# Editing a minibinder against a Vagococcus bS18 acetyltransferase

Target, the [ribosomal protein bS18]-alanine N-acetyltransferase from Vagococcus: MIKHKEEYGKEELAQRLWQISQASFDYGSPWNVDQFLADINNPVSHYVLVEKVEKVIGYVVFHQVLDEAEVINIAVLPEFKGKKVAQELLEYGLKEIGENVQQVFLEVRETNDSAKGLYLKVGFEEIGRRKAYYHHPEEDGLVMRWQTN

Starting binder, 93 residues: GVSKKDREILEFFEGLLREMVRLIKEISYFPDRLTKEELEEAKKELEEIMEEIEKEYYKLIDKVENPEVKRKMKVLFGFNEWYKKNPDFPKVA

Computed backbone of the complex, before any changes:
């Protein structure tokens, strides 16, 4: 069931999203709980959440400013990977931010082949590289872009 | 609808945010198109536009009559203030 950030207490949601992120990423959560809370309070953040048995199991976060957006974060609990949950989150979120969006950007670790495969499948294309963008460990970031036709 | 005055205020304010977003993209998504000097200048311009957005918000917000125009300006200003506090916010996808 798709849900949105306004349906939850902010502190409780921040903690839950951190737990999902901590479990999902190879090097642990890129955001701490306070960063989730800060972004939940960001007026341009759009959260799409998937809930199973009354628990959030995956999320995607967009920032939408005017006619442009970014995918800022995405994760799914490991036991729900391989079930197209992340693809559904992305596609639902892109549809929700609507016809007014001209471009959507994201950054991804260069070695994250699973995420890159997902983004290519959804229609993103690689457009650039940021040297040493990620840390712990240090790694280049790839910049990808989705465009309306 | 929206009055001519309110529309002109919104369009002006949105123009400032559009420039802010352009600079963020230039710095974040296309940095290899800039020399080191150009990158530092873009960062300085970004700081300047964020200060201008704050100034213009407080100058203009009470002149706006239409509630939806006010709401749109408040969202955009809120992003500007959020970004000032979170300029290096990690992007993960």
């Amino acid at each position: 069931m798709i849900k949105h950030k306004e349906e939850y207490g902010k502190e409780e949601l921040a903690q839950r999203l951190w737990q999902i992120s901590q479990a999902s990423f190879d090097y642990g959560s890129p955001w701490n709980v306070d960063q989730f809370l800060a972004d939940i309070n960001n007026p341009v953040s759009h959260y799409v959440l998937v809930e199973k048995v009354e628990k959030v199991i995956g999320y995607v976060v967009f920032h939408q400013v005017l006619d442009e957006a970014e995918v800022i974060n995405i994760a799914v609990l490991p036991e729900f990977k391989g079930k197209k949950v992340a693809q559904e989150l992305l596609e639902y979120g892109l549809k929700e931010i609507g016809e007014n969006v001209q471009q959507v950007f994201l950054e991804v670790r260069e070695t994250n082949d699973s995420a890159k495969g997902l983004y290519l499948k959804v229609g993103f294309e690689e457009i650039g590289r940021r040297k040493a963008y990620y840390h712990h460990p240090e790694e280049d970031g790839l910049v990808m872009r989705w465009q309306t036709n | 609808g929206v009055s001519k005055k309110d529309r002109e205020i919104l369009e002006f304010f949105e123009g400032l945010l559009r420039e802010m977003v352009r600079l963020i993209k230039e710095i974040s998504y296309f940095p290899d198109r800039l020399t080191k000097e150009e990158l530092e200048e873009a960062k300085k311009e970004l700081e300047e536009i964020m200060e201008e957005i704050e100034k213009e918000y407080y100058k203009l917000i009470d002149k706006v009559e239409n509630p939806e125009v006010k709401r749109k300006m408040k969202v955009l200003f809120g992003f500007n203030e959020w970004y000032k506090k979170n300029p290096d916010f990690p992007k993960v996808a």

The binder's first helix lay along the target's strands, from V65 and neighboring L66 across E68, E70 and F105. Its third helix covered target N42, P43 and V44, and its C-terminal tail ran from target W31 and Q35 toward I72 and E107.

All structures and binding outcomes here were computed, not measured. Each design was made from, and compared with, the best one so far, called the reference. Edits always name binder residues.

## K25→R + F89→I

Computationally, this design bound comparably to the reference and was not kept. In helix 1, arginine preserved the salt bridge to target E68 but gave up lysine's packing against E68 and F105. In the tail, isoleucine still met target W31 and Q35, though not D39. Retaining charge and hydrophobicity may have sufficed.

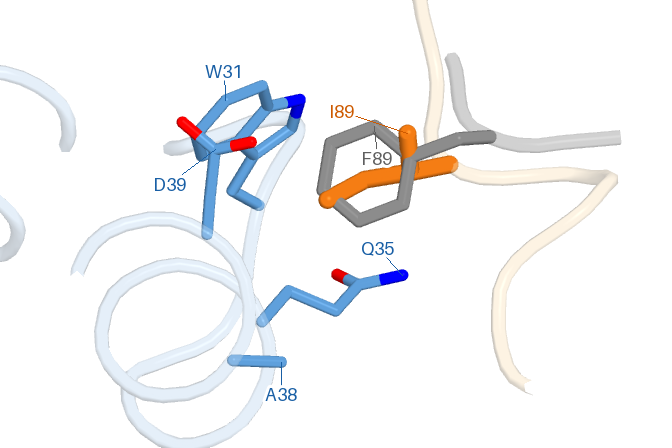
F89→I near target W31, Q35 and D39, with the old side chain gray, the new one orange and target residues blue. Only one of the repeated predictions is pictured each time, with dashes for its possible hydrogen bonds; the description keeps to bonds found in a majority of the models.

## S28→T + V92→N

The predicted grip neither tightened nor loosened, and the reference stood. Residue 28 in helix 1 still hydrogen-bonded to target R130, and residue 92 in the tail to target I72. Both bonds use the binder's backbone, which may explain the tolerance. Asparagine also exchanged target N73 for F25 and Y134.

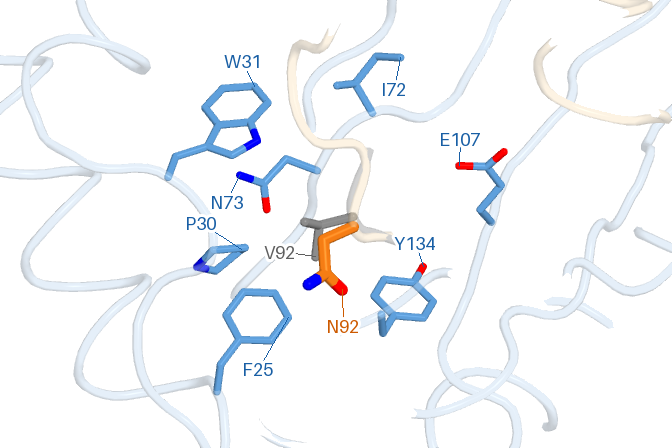
V92→N beside target F25, P30, I72 and Y134.

## L17→N + F79→N

This design performed far worse than the reference in prediction, and could not be placed reliably on the target. L17 in helix 1 had only grazed target L66, while F79 in helix 3 had covered V44 and V65. Small amides probably suit these nonpolar surroundings poorly, though either edit could be responsible.

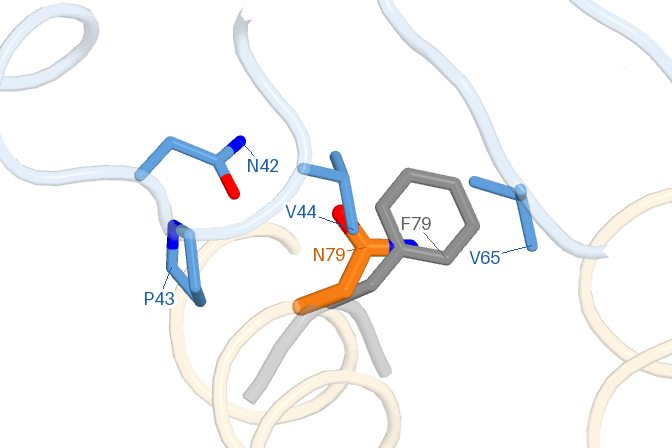
F79→N near target P43, V44 and V65.

## F89→K + K91→R

The model suggested a looser binder than the reference. R91 kept the salt bridge to target E70, added one to E107 and hydrogen-bonded to Y133. But K89 left target W31, Q35 and D39 for H63, and binder V92 lost its backbone bond to I72. The new polar contacts apparently could not compensate.

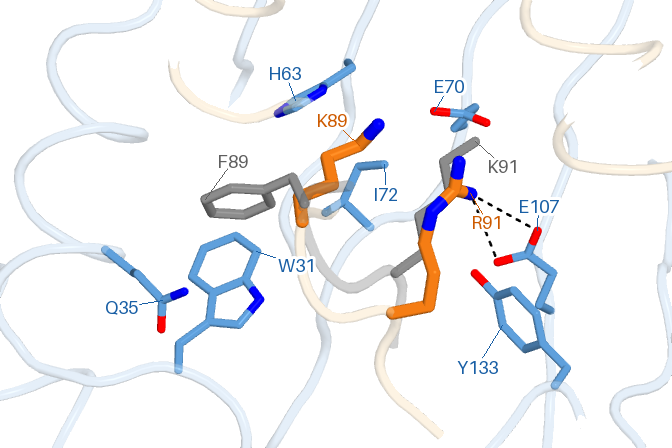
F89→K and K91→R among target W31, H63, E70, E107 and Y133.

## R18→Q + G78→S

Computed binding compared unfavorably with the reference. Q18 in helix 1 leaned on target L66 as arginine had. In helix 3, S78 met target P43 more fully than glycine, while binder V75 lost that contact. Such small shifts do not clearly explain the result.

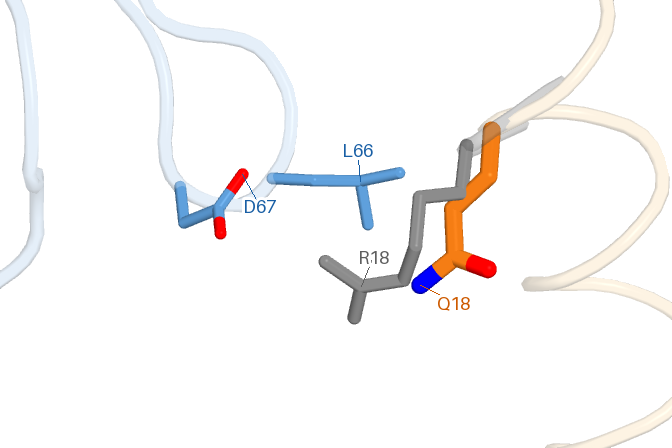
R18→Q beside target L66 and D67.

## F89→N + V92→H

The predicted grip loosened. N89 left target W31 and Q35, only brushing D39 and H63. H92 made glancing contacts and lacked valine's backbone bond to target I72, so the tail seemed poorly seated at both positions.

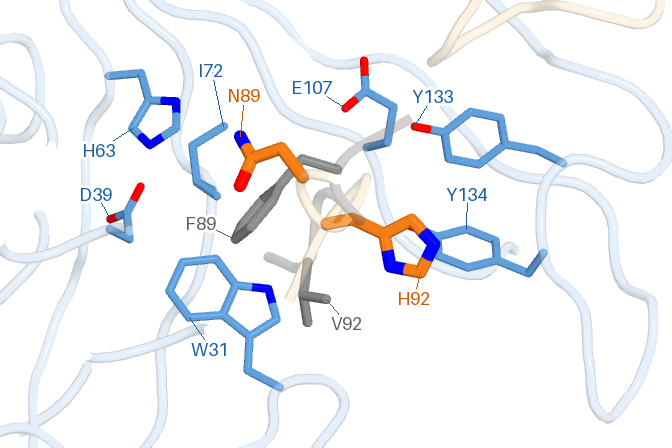
F89→N and V92→H near target W31, D39, H63 and I72.

## F89→M + P90→G

In the calculations, this design did worse than the reference. Methionine retained phenylalanine's partners. G90 kept the backbone bond to target W31 but lost proline's packing against W31 and Q35, and probably made the tail more flexible. Farther off, binder K25 and Y29 lost touch with target F105.

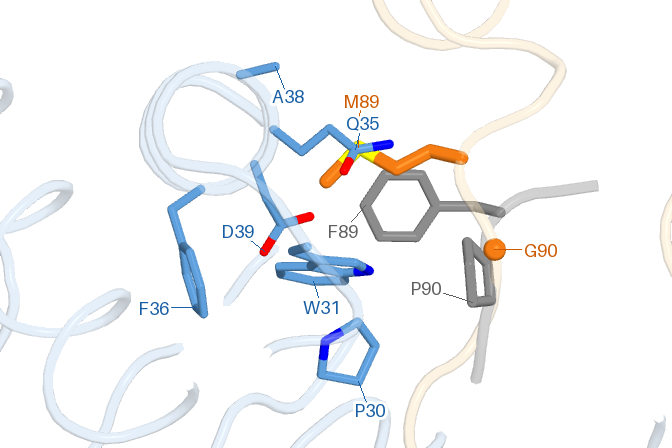
F89→M and P90→G near target W31, Q35 and D39.

## F79→H + F89→Y

Binding was predicted to be weaker than the reference's. H79 still reached target V44 and V65, but with a smaller, more polar ring. Y89 kept target W31 and lost Q35 and D39. Aromatic character alone apparently did not preserve the fit.

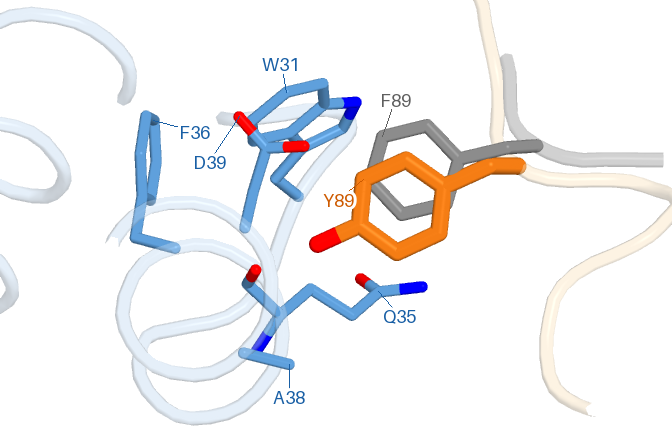
F89→Y beside target W31, Q35 and D39.

## F79→R + P90→K

Computationally, this design bound far less favorably than the reference, with no dependable placement. It put a charge where phenylalanine had covered target V44 and V65, and removed the proline lying against target W31. Either could plausibly be costly.

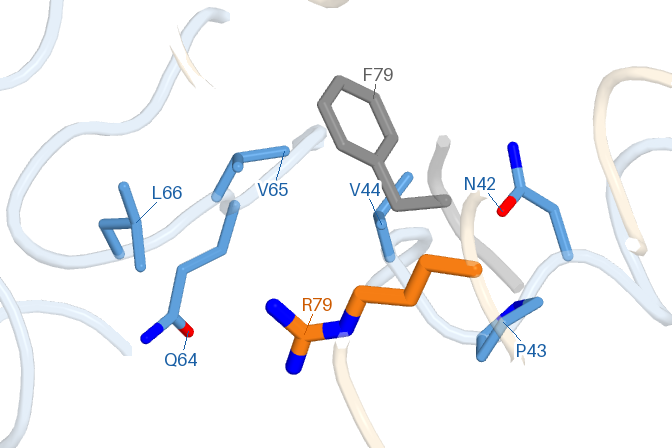
F79→R near target V44, V65 and L66.

## L17→F + F79→Y

The predicted grip tightened, and this design became the reference. F17 merely grazed target L66, like leucine, and Y79 kept target V44 and V65. Larger side chains may have filled the space better, but the unchanged partners leave the gain unexplained.

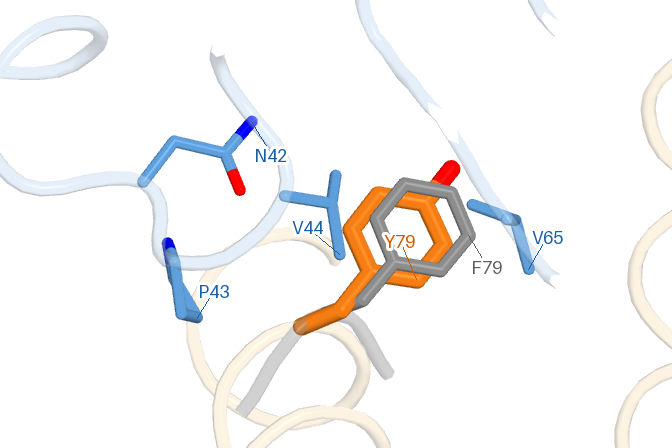
F79→Y beside target N42, V44 and V65.

## Y79→S + V92→A

This design performed worse than the new reference in the model. Serine reached target V44 but no longer V65. A92 lost target W31, yet kept the backbone bond to I72 and added one to I74. Losing the ring at 79 seems the likelier cause, though it was not tested alone.

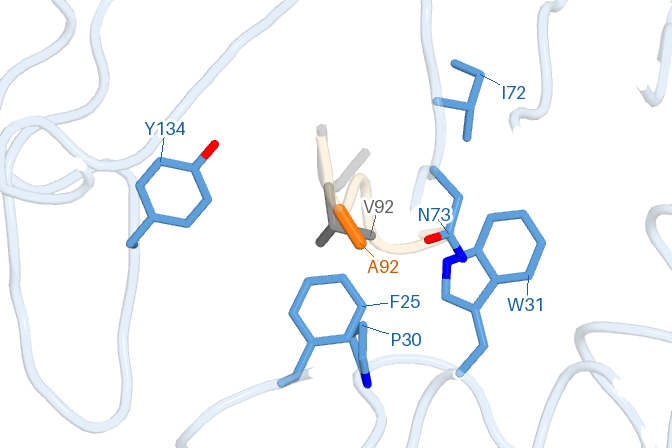
V92→A among target F25, P30, W31 and I72.

## E14→Q + A93→I

The prediction pointed to a looser binder. Q14 in helix 1 still rested on target L66. The terminal alanine had touched target V71 and L106; isoleucine also reached I72, I74, E107, V108 and Y119, and its backbone bonded to Y134. These added contacts do not explain the decline, though crowding or the lost charge at 14 might.

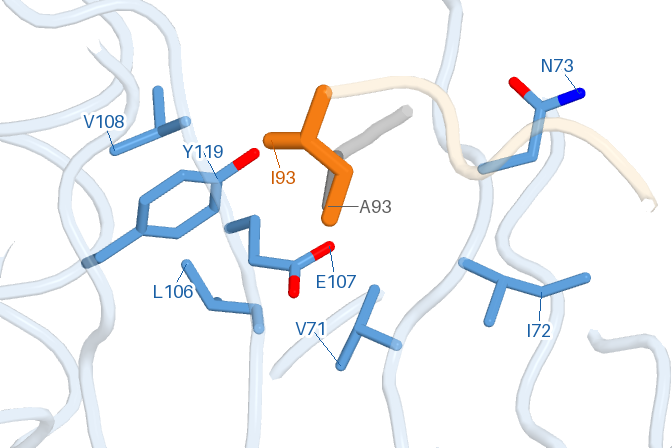
A93→I among target V71, I72, L106 and Y119.

## F89→Q + K91→V

Computed binding was less favorable than the reference's. Q89 stayed against target W31 and Q35, bonding to the latter's backbone, but lost D39. V91 kept target I72 but could not replace lysine's salt bridge to E70, a plausible cost beside this acidic strand.

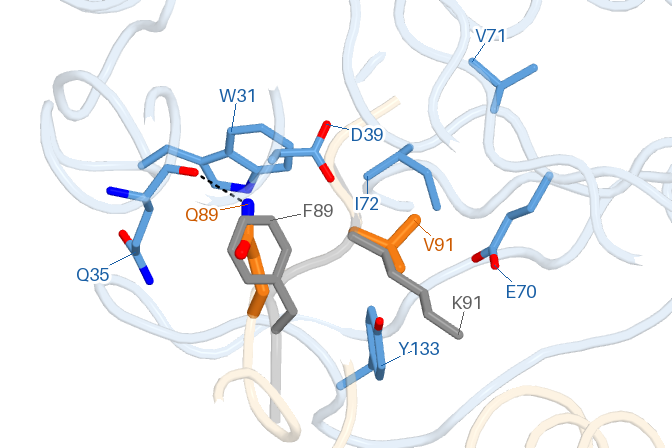
F89→Q and K91→V near target W31, Q35, E70 and I72.

## V21→N + S28→D

The modelled grip tightened, making this design the reference. In helix 1, N21 kept valine's contact with target V65 and added a hydrogen bond to its backbone. D28 retained the backbone bond to target R130 but brought like charge near E70. The asparagine offers the more obvious explanation, although the edits came together.

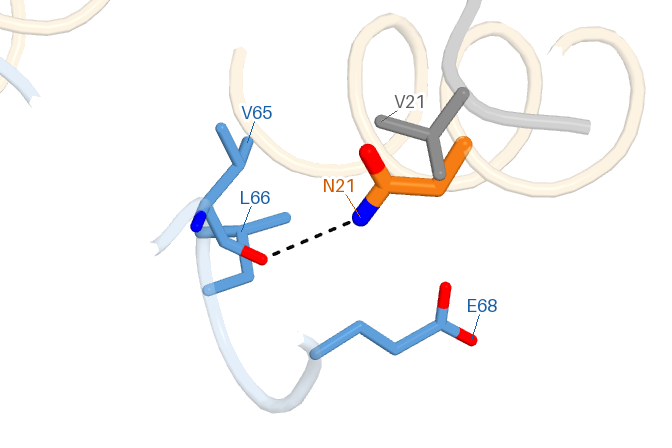
V21→N beside target V65, L66 and E68.

## R18→Y + F89→H

This design fared far worse than the reference in prediction, and its position on the target was uncertain. R18 had lain against target L66, and F89 against W31, Q35 and D39. A rigid ring at 18 or a more polar one at 89 may have disturbed these seats.

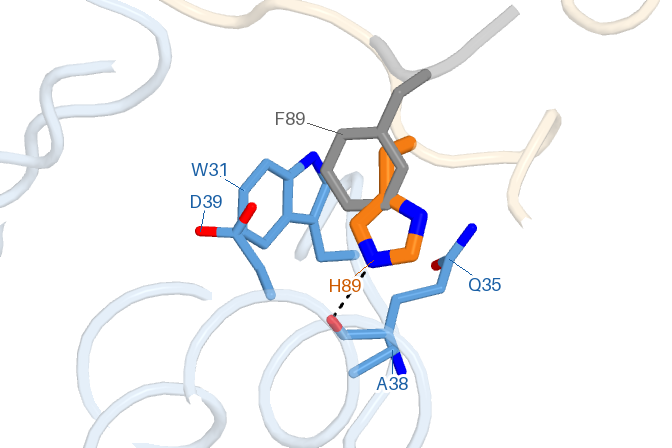
F89→H near target W31, Q35 and D39.

## N21→V + F89→I

This was likely a looser binder than the reference, by the calculation. Restoring valine removed the hydrogen bond to target V65, binder F17 lost its contact there, and I89 again missed target D39. Since F89→I had been tolerated alongside K25→R, suspicion falls mainly on losing N21.

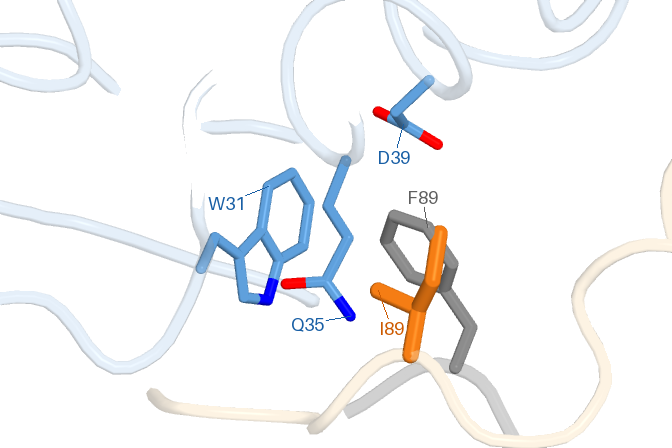
F89→I beside target W31, Q35 and D39.

## K25→R + Y79→W

Computationally, this design bound more favorably and became the reference. R25 kept all of lysine's interactions with target E68 and F105. W79 covered target V44 and V65 and extended to N42. The broader ring is the likelier contributor, since the earlier design with K25→R showed no gain, but neither edit was isolated.

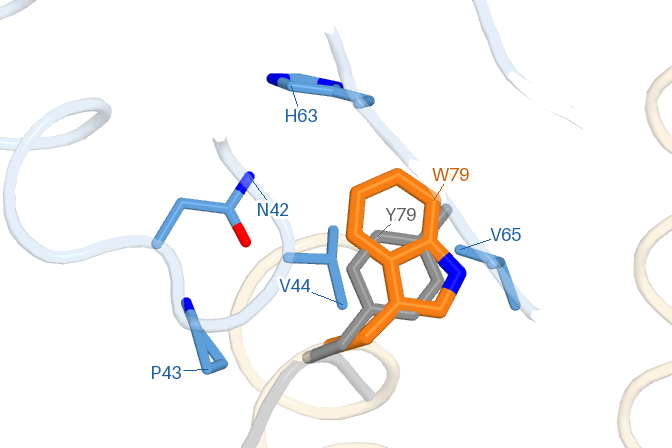
Y79→W among target N42, V44 and V65.

## The final design

That last reference was the best overall, predicted to bind far better than the start, with a confidently modelled interface. Relative to the start, it carried L17→F + V21→N + K25→R + S28→D + F79→W.

Final binder: GVSKKDREILEFFEGLFREMNRLIREIDYFPDRLTKEELEEAKKELEEIMEEIEKEYYKLIDKVENPEVKRKMKVLFGWNEWYKKNPDFPKVA

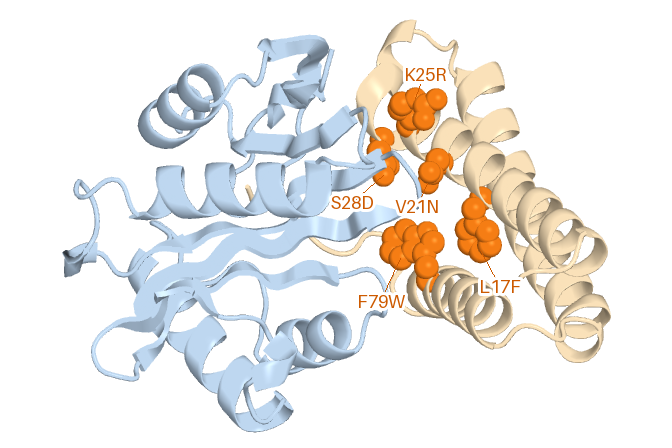
The final complex, with the target pale blue, the binder pale orange and side chains that differ from the start as orange spheres.

## What this target wants

Since every design paired its edits, these preferences are inferences. The predictions favor a large aromatic, tyrosine or tryptophan, at binder position 79 over target V44 and V65; designs with small, more polar or charged residues there all lost ground. In helix 1, they favor a hydrophobic residue at 17, asparagine at 21 to bond with the backbone of target V65, and lysine or arginine at 25 facing E68. Position 28, which bonds through its backbone, accepted threonine and aspartate. Both designs replacing R18 did worse. Binder Y29, against target E70 and F105, and W82, against N42 and H63, also carried the interface but were never varied.

In the tail, the predictions favor F89 and P90 against target W31 and Q35, a positive charge at 91 for E70, an intact backbone bond from 92 to I72, and a small residue at 93. They argue against polar replacements at 89, removing the proline, or adding terminal bulk simply to gain contacts.